How does a protein get a grip on a surface where oily and charged side chains sit next to each other? Covering an oily patch is favorable, but it can strip water from neighboring charges, which then need new partners. That is the problem posed by a largely helical site on a SKP1-like protein from Nicotiana, and the binder facing it is a nanobody.

The target sequence: MAEAASSTTEKKFLTLKSSHGDEFELEESIAIQSVIIKNMVEDGCSSSVIPLSNVDTETLIKIIDYLKMHSSTSSNEEEIENFDKEFVSIGFKTIFKILEAANFLDINNLLEMCAEAVANRIKNKTPEAV

The starting nanobody: QVQLQESGGGLVQPGGSLRLSCIASGRTESIYNMGWFRQVPGKERTFVSGITGLLGSPYYVNSVKGRFTISRDRAKNTVYLQMNSLKPEDTAVYYCAAEFYDSDDKYWGQGTQVTVSS

Structure prediction before any mutation:
């Protein structure tokens, strides 16, 4: 989790609260990859806690990892591609949870990636594929 | 076919420290993530801290951030939870958990009791 900024630039943070009530602080600049969160910020709300009542803690952590990687200025295209391949090398049920959360948060790139991963899993489980 | 063994729990006074260890054995190359959960009687297990396999990033719930530090020794297949500035509210059974690549299965250790009391 990103800690409170100690730099001279004014970093803004917000807190994402999982369905289990667990809270994770995240830089606003990273969080606005979610169109839903971006719109809340542009609305001028000062509330720093965003409840995600349909996203459990473990799903939220994976989403935060994704958002951090995809906002990184130091990562090259190959590093991001490798991250994405590993990101979807998880359980089928977990991919669905992330897909649902990405759809809710309107994180289009994540939604599309998860949808593709689901499709590939179904294709690879056919008798002729296995 | 992963086995997780926790150790390092015990009785400690408020403000004290403990270091939990979780050793993984078996098919450890299949492990994607490792972390710590805790459980108070009558409540569900709750997440405490984890290290993701991708970025190796540590995650903490707000109630332990700044006091607990998770680390991993890949050579020993071990994850640690250094718990400083312990409070009575930290009293719980602490469980090590592991997630596997391409699986929704989660493996749990047997748990280690941490009691913070005068």
């Amino acid at each position: 989790m990103a800690e409170a900024a100690s730099s001279t630039t004014e970093k803004k943070f917000l807190t994402l609260k999982s369905s289990h009530g667990d809270e994770f602080e995240l830089e606003e600049s990273i969080a606005i990859q979610s169109v839903i969160i971006k719109n809340m910020v542009e609305d001028g709300c000062s509330s720093s806690v965003i409840p995600l009542s349909n996203v459990d803690t473990e799903t939220l952590i994976k989403i935060i990892d994704y958002l951090k990687m995809h906002s990184s200025t130091s990562s090259n295209e190959e590093e991001i591609e490798n991250f994405d391949k590993e990101f979807v090398s998880i359980g089928f049920k977990t991919i669905f949870k992330i897909l649902e959360a990405a759809n809710f948060l309107d994180i289009n790139n994540l939604l599309e990636m998860c949808a593709e991963a689901v499709a590939n899993r179904i294709k690879n489980k056919t008798p002729e594929a296995v | 076919q992963v086995q997780l063994q926790e150790s390092g729990g015990g009785l400690v006074q408020p403000g004290g420290s403990l270091r939990l260890s979780c050793i993984a054995s078996g098919r450890t190359e299949s492990i994607y993530n490792m972390g710590w959960f805790r459980q108070v009687p009558g409540k569900e297990r709750t997440f405490v801290s984890g290290i993701t396999g991708l970025l190796g990033s540590p995650y903490y719930v707000n109630s332990v951030k700044g006091r607990f530090t998770i680390s991993r020794d890949r050579a020993k297949n071990t994850v640690y939870l250094q718990m400083n500035s312990l409070k009575p509210e930290d009293t719980a059974v602490y469980y090590c958990a592991a997630e596997f690549y391409d699986s929704d299965d989660k493996y749990w250790g047997q748990g280690t009791q941490v009691t913070v009391s005068s």

Residues are numbered sequentially along each chain, without an antibody scheme. Every structure here, and every gain, loss or tie, is computed rather than measured. Each candidate is built on and compared with the baseline, the best design so far.

Does the Y59F+S103L+D104S candidate bind more tightly than the starting baseline? No, predicted binding is far weaker. In the binder's CDR2 loop, F59 still lies against target I61 and I64 but lacks the hydroxyl for hydrogen bonding to D65. In CDR3, L103 loses a backbone hydrogen bond to target G91, and S104 gives up aspartate's bonds to target F92, K93 and T94. Any of these polar losses could contribute.

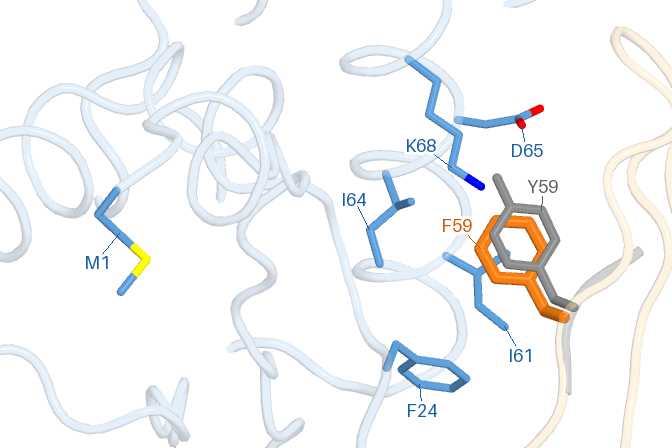
Y59F near target I61, I64 and D65, with the old side chain gray, the new one orange and target residues blue. Dashes in these pictures mark polar contacts in a single prediction; a bond that most other predictions lack is treated as absent in the text.

Does E29S+Y32F+Y101Q raise, lower or preserve binding? It raises predicted binding, and this candidate becomes the baseline. In CDR1, position 29 has no lasting contact either way, and F32 rests on target I90 as tyrosine does. Q101 in CDR3 keeps the hydrogen bond to target E86 but leaves S89. These contacts do not explain the gain.

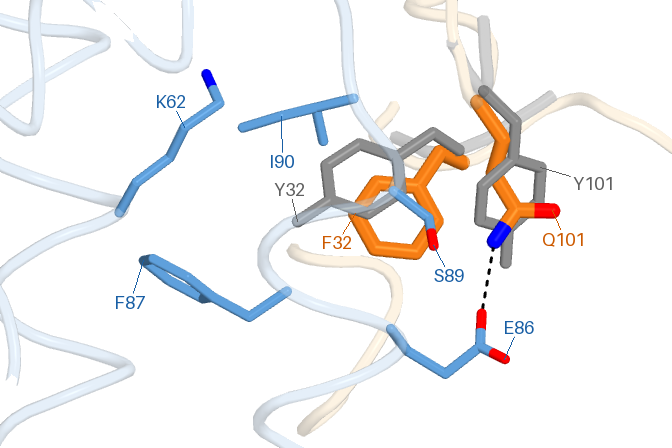
Y32F and Y101Q near target E86, S89 and I90.

Can N33D+L55V+D102V+S103K be regarded as beneficial? No, it is predicted to be highly detrimental. D33 in CDR1 gains a salt bridge to target K62, but the shorter V55 in CDR2 keeps only target F83, losing D65 and M69. V102 forfeits a salt bridge to target R121, and binder positions 102 and 103 lose their backbone bonds to target S89 and G91. The losses apparently outweigh the new charge pair.

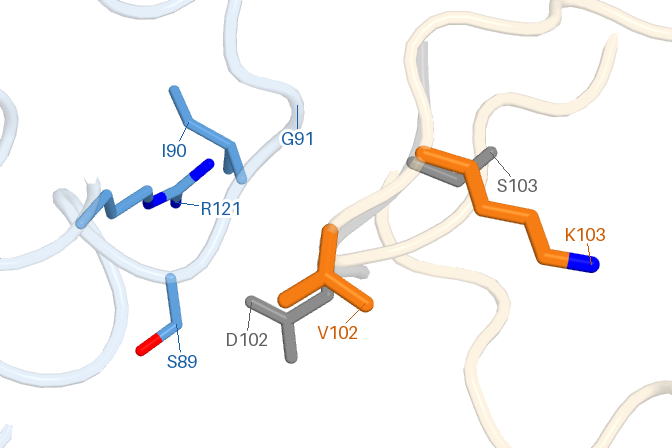
D102V and S103K near target S89, G91 and R121.

Does F32Y+L55I+Y59P outperform the baseline? No, its modelled binding falls far short. Y32 stays on target I90, but I55 loses target F83 and only grazes D65 and M69. Binder Y59 spans target F24, I61, I64 and D65, whereas proline reaches just I61. Binder T52 also lets go of target D65, suggesting that CDR2 as a whole sits less well.

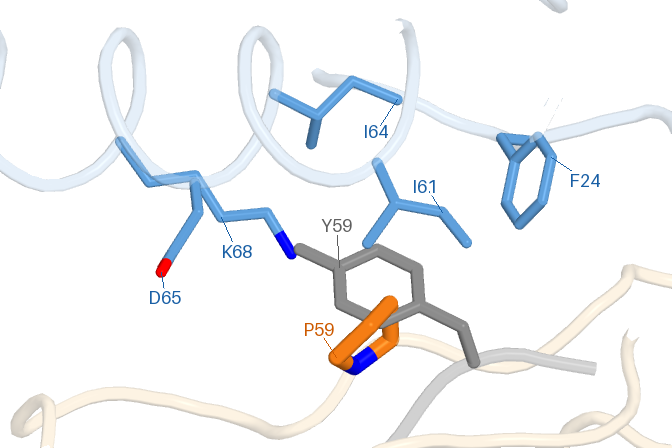
Y59P near target F24, I61, I64 and D65.

Is binding lost with L54K+L55K+D102H? Yes, predicted binding declines steeply. In CDR2, K54 and K55 form salt bridges to target E86 and E79, respectively, but abandon the leucines' contacts with target M69, F83 and F87. H102 holds target S89 while losing the salt bridge to R121. Exposed charge pairs may be poor payment for uncovering an oily patch.

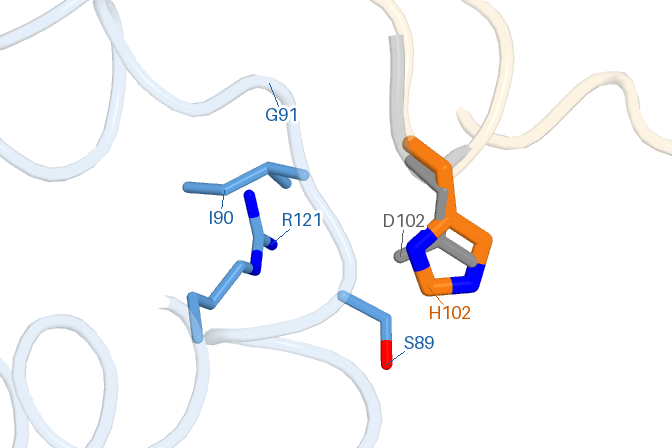
D102H near target S89 and R121.

Does N33D+P58T+Q101R+D102Y bind more tightly than the baseline? Yes, it is predicted to bind more tightly, and all four edits carry forward. D33 turns a glancing contact with target K62 into a salt bridge, and R101 replaces a hydrogen bond to target E86 with another salt bridge. Y102 lies against target R121 instead of pairing charges, keeping the backbone bond to target S89 and adding a hydrogen bond there. Position 58 in CDR2 stays off the interface. Better charge matching is a plausible cause, though no edit is isolated.

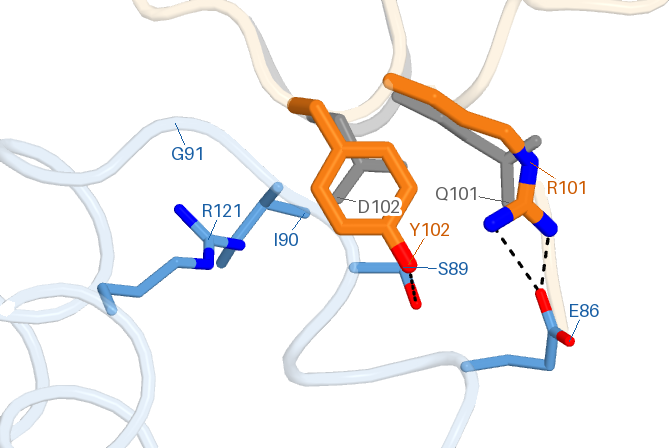
D102Y and Q101R near target E86, S89 and R121.

Does F32W+L54I+L55K+Y102F strengthen binding, weaken it or leave it alone? It greatly weakens computed binding, and the nanobody shifts position. W32 keeps target E86 but leaves I90, I54 loses target F83 and F87, and K55 finds no stable partner. Binder T52 and S57 both lose their bonds to target D65. F102 retains most of tyrosine's contacts, so the disrupted CDR2 is the likelier culprit.

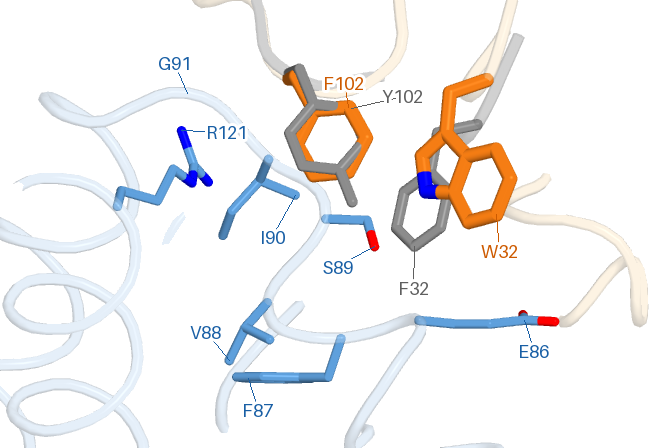
Y102F and F32W near target E86, S89, I90 and R121.

Is D33V+S57R good for engaging the target? No, the predicted cost is large. V33 cannot keep the salt bridge to target K62. In CDR2, R57 swaps serine's hydrogen bond to target D65 for a salt bridge and touches target F83, while binder T52 and L54 lose those respective partners. The long arginine seems to gain its contacts at its neighbors' expense.

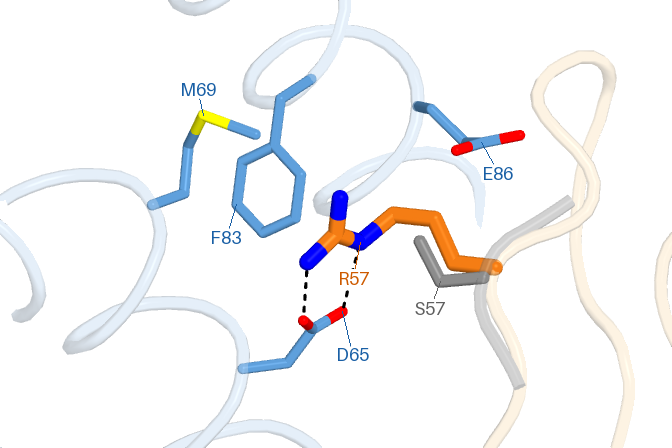
S57R near target D65 and F83, with the old binder laid onto the new pose.

Does T52F+Y59G+E99K+D104E outperform the baseline? No, it is expected to underperform. In CDR2, F52 trades a hydrogen bond to target D65 for contact with I61, and G59 loses everything tyrosine touches. In CDR3, the charge reversal at 99 moves a salt bridge from target K62 to E58, while E104 keeps most of aspartate's bonds. The damage probably lies mainly in CDR2.

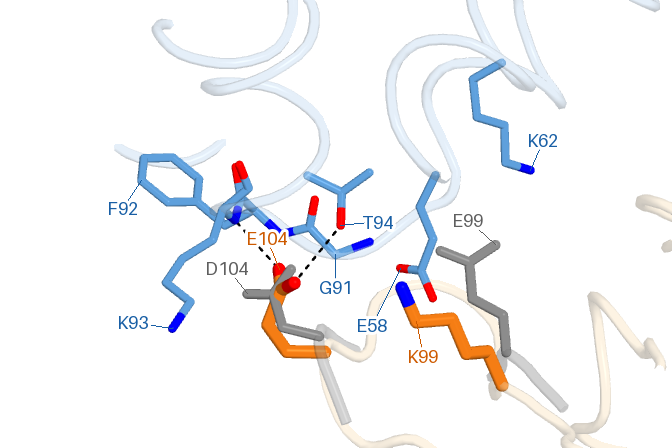
D104E and E99K near target E58, K62, K93 and T94.

Is binding lost with L55Y+Y59H? Yes, modelled binding drops sharply. Y55 touches target F83 but no longer D65 or M69. H59 stays against target I61 and D65, yet loses F24, I64 and the hydrogen bonds to D65 and K68. Both replacements have rings, so shape and reach appear to matter more than aromatic character alone.

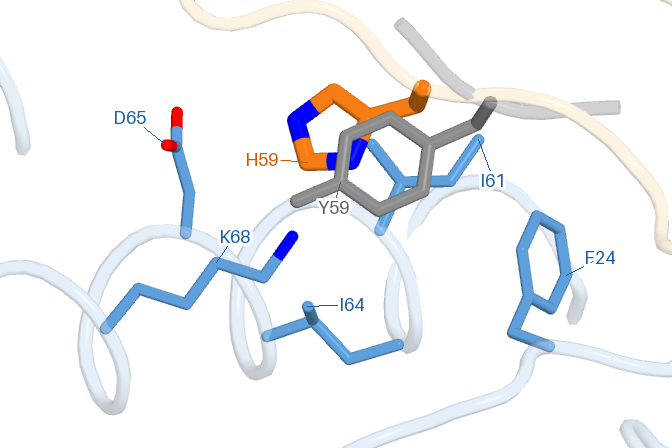
Y59H near target F24, I61, D65 and K68.

Does T52K+D104Y bind more tightly than the baseline? No, predicted binding is much weaker. No reliable arrangement of the complex emerges, so the new contacts are unknown. In the baseline, T52 hydrogen bonds to target D65 and D104 to the backbone of target F92, K93 and T94. Bulkier replacements may not fit these polar spots.

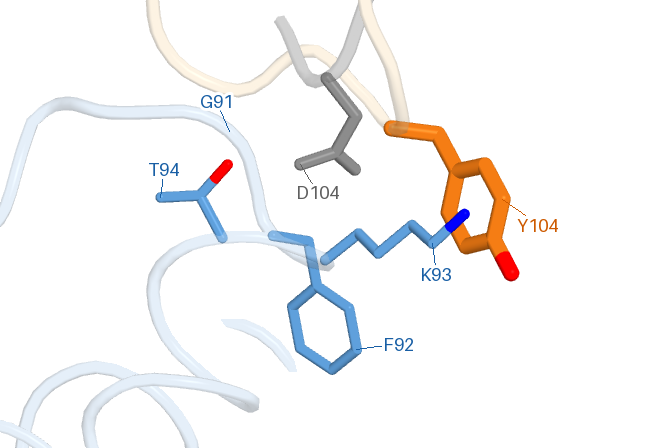
D104Y with target G91, F92, K93 and T94.

Does D33Y+Y102L+S103P raise, lower or preserve binding? It roughly preserves predicted binding, and the baseline stays. Y33 exchanges its salt bridge for a fit against target E58, I61 and K62. L102 loses the bonds to target S89 and the contact with R121, while P103 gives up only faint contacts. New packing by binder Y33 and F32 may offset the CDR3 losses.

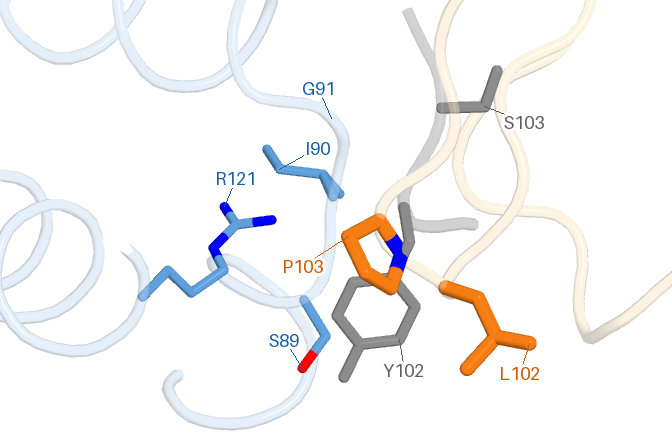
Y102L and S103P near target S89, G91 and R121.

Can F32Y+D33S+S103E be counted as beneficial? No, it is predicted to be detrimental. Y32 keeps target I90 and adds S89, and E103, like serine, only skims target I90 and G91. S33 loses the salt bridge to target K62 without any packing to replace it, a likely source of the decline. Binder Y59 also loses its bond to target K68.

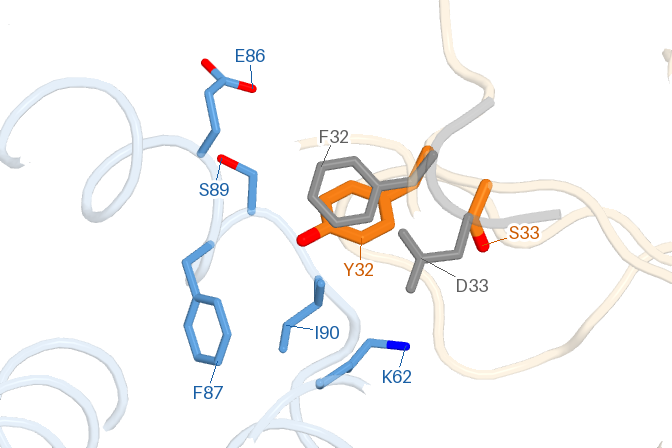
F32Y and D33S near target K62, S89 and I90.

Does G53L+S103D outperform the baseline? Yes, its computed binding is better, and it becomes the new baseline. Neither glycine nor leucine at CDR2 position 53 makes lasting contact, and D103 still just brushes target I90 and G91. Binder R101 takes over a hydrogen bond to target S89 from Y102, while D104 loses one to target T94. The contacts leave the improvement unexplained.

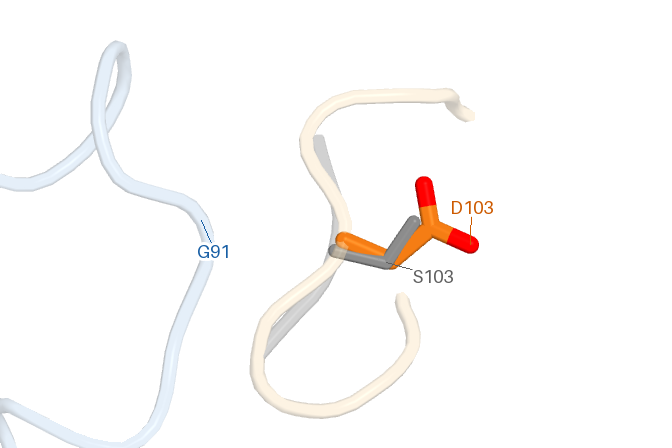
S103D near target G91.

Is binding lost with T52D+L55V+S57V+D104N? Yes, predicted binding falls heavily, and the complex is too uncertain to read. The edits replace both T52 and S57, which hydrogen bond to target D65, and D52 could repel that acid. V55 shortens an oily contact, and N104 removes a charge facing the target backbone. Their separate effects are unknown.

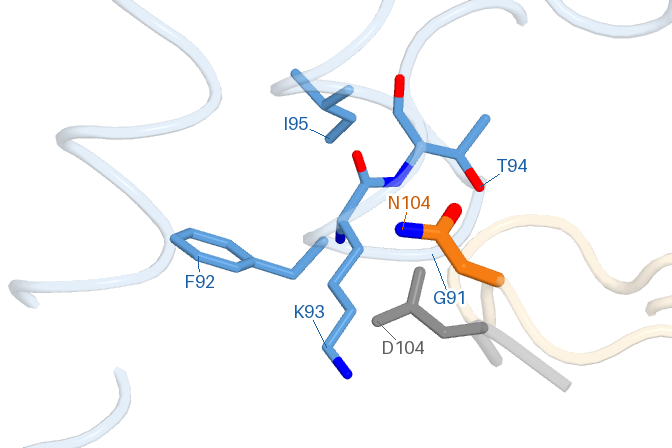
D104N near target F92, K93 and T94, with the variant laid onto the earlier design's pose.

Does L55F+S57D+Y59R+D103Y bind more tightly than the baseline? No, modelled binding is weaker. R59 forms a salt bridge to target D65 but loses F24 and I64 and approaches the positive target K62, whose bridge to binder D33 disappears. D57 loses serine's bond to target D65, F55 moves from target D65 and M69 toward N82 and E86, and Y103 remains peripheral. One charge pair seems unable to replace the neutral hydrogen bond network.

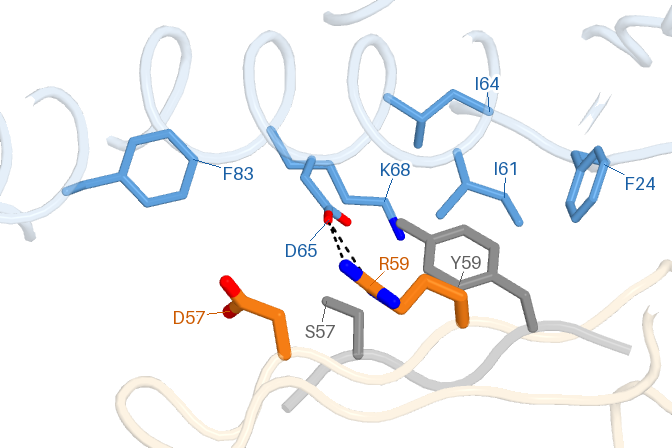
Y59R and S57D near target I61, D65 and F83.

Does F32H+D103H+D104I+K106T raise, lower or preserve binding? It lowers predicted binding. H32 keeps target I90 and adds a bond to the backbone of target E86, while H103 makes little contact. I104 loses aspartate's hydrogen bonds to target F92, K93 and T94, and T106 in CDR3 drops a salt bridge to target E58. Those polar losses probably dominate.

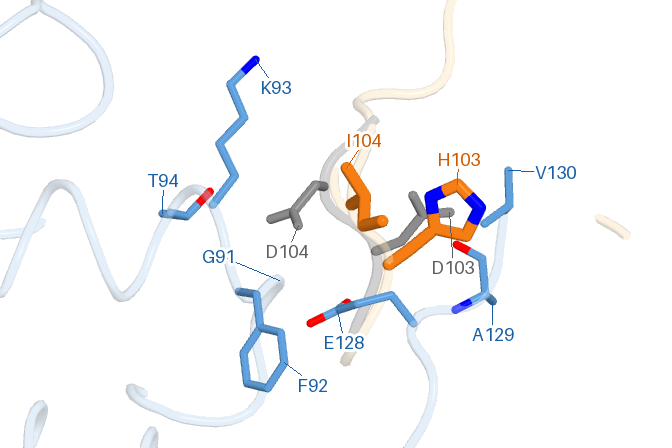
D104I and D103H near target G91, K93 and T94.

The best design overall is the G53L+S103D candidate, predicted to bind far better than the start. In total it carries E29S+Y32F+N33D+G53L+P58T+Y101R+D102Y+S103D.

Its sequence: QVQLQESGGGLVQPGGSLRLSCIASGRTSSIFDMGWFRQVPGKERTFVSGITLLLGSTYYVNSVKGRFTISRDRAKNTVYLQMNSLKPEDTAVYYCAAEFRYDDDKYWGQGTQVTVSS

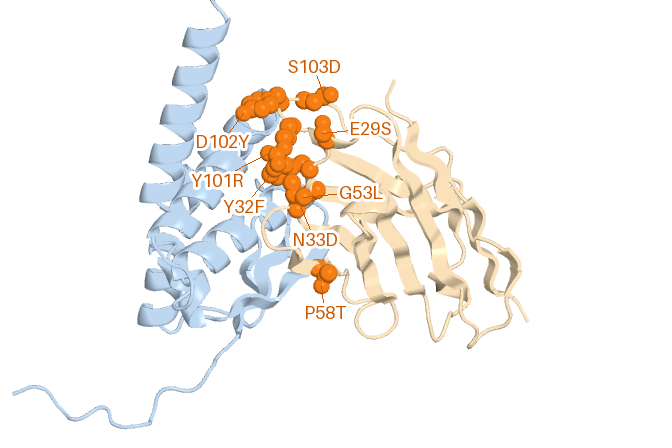
The whole final complex, with the target pale blue, the binder pale orange and side chains that differ from the start as orange spheres.

What does this target want? Because edits come in groups, the lessons are inferences. The predictions favor a CDR2 with leucines at 54 and 55 covering target M69, F83 and F87, and hydroxyls at T52, S57 and Y59 surrounding target D65. Binder Y59 also joins framework F47 on the oily patch around target F24 and I61.

In CDR3, they favor aspartate at 104, whose short acidic side chain suits the backbone of target F92 to T94. Around these anchors, binder D33 and E99 pair with target K62, R101 with target E86, and K106 with target E58, while binder F32 and Y102 lay rings against target I90 and R121. Binder positions 33, 102 and 103 allow some variation. The predictions argue against replacing the two leucines, crowding or removing the hydroxyls around target D65, stripping the charge from binder 104, or buying a salt bridge at the price of existing packing and hydrogen bonds.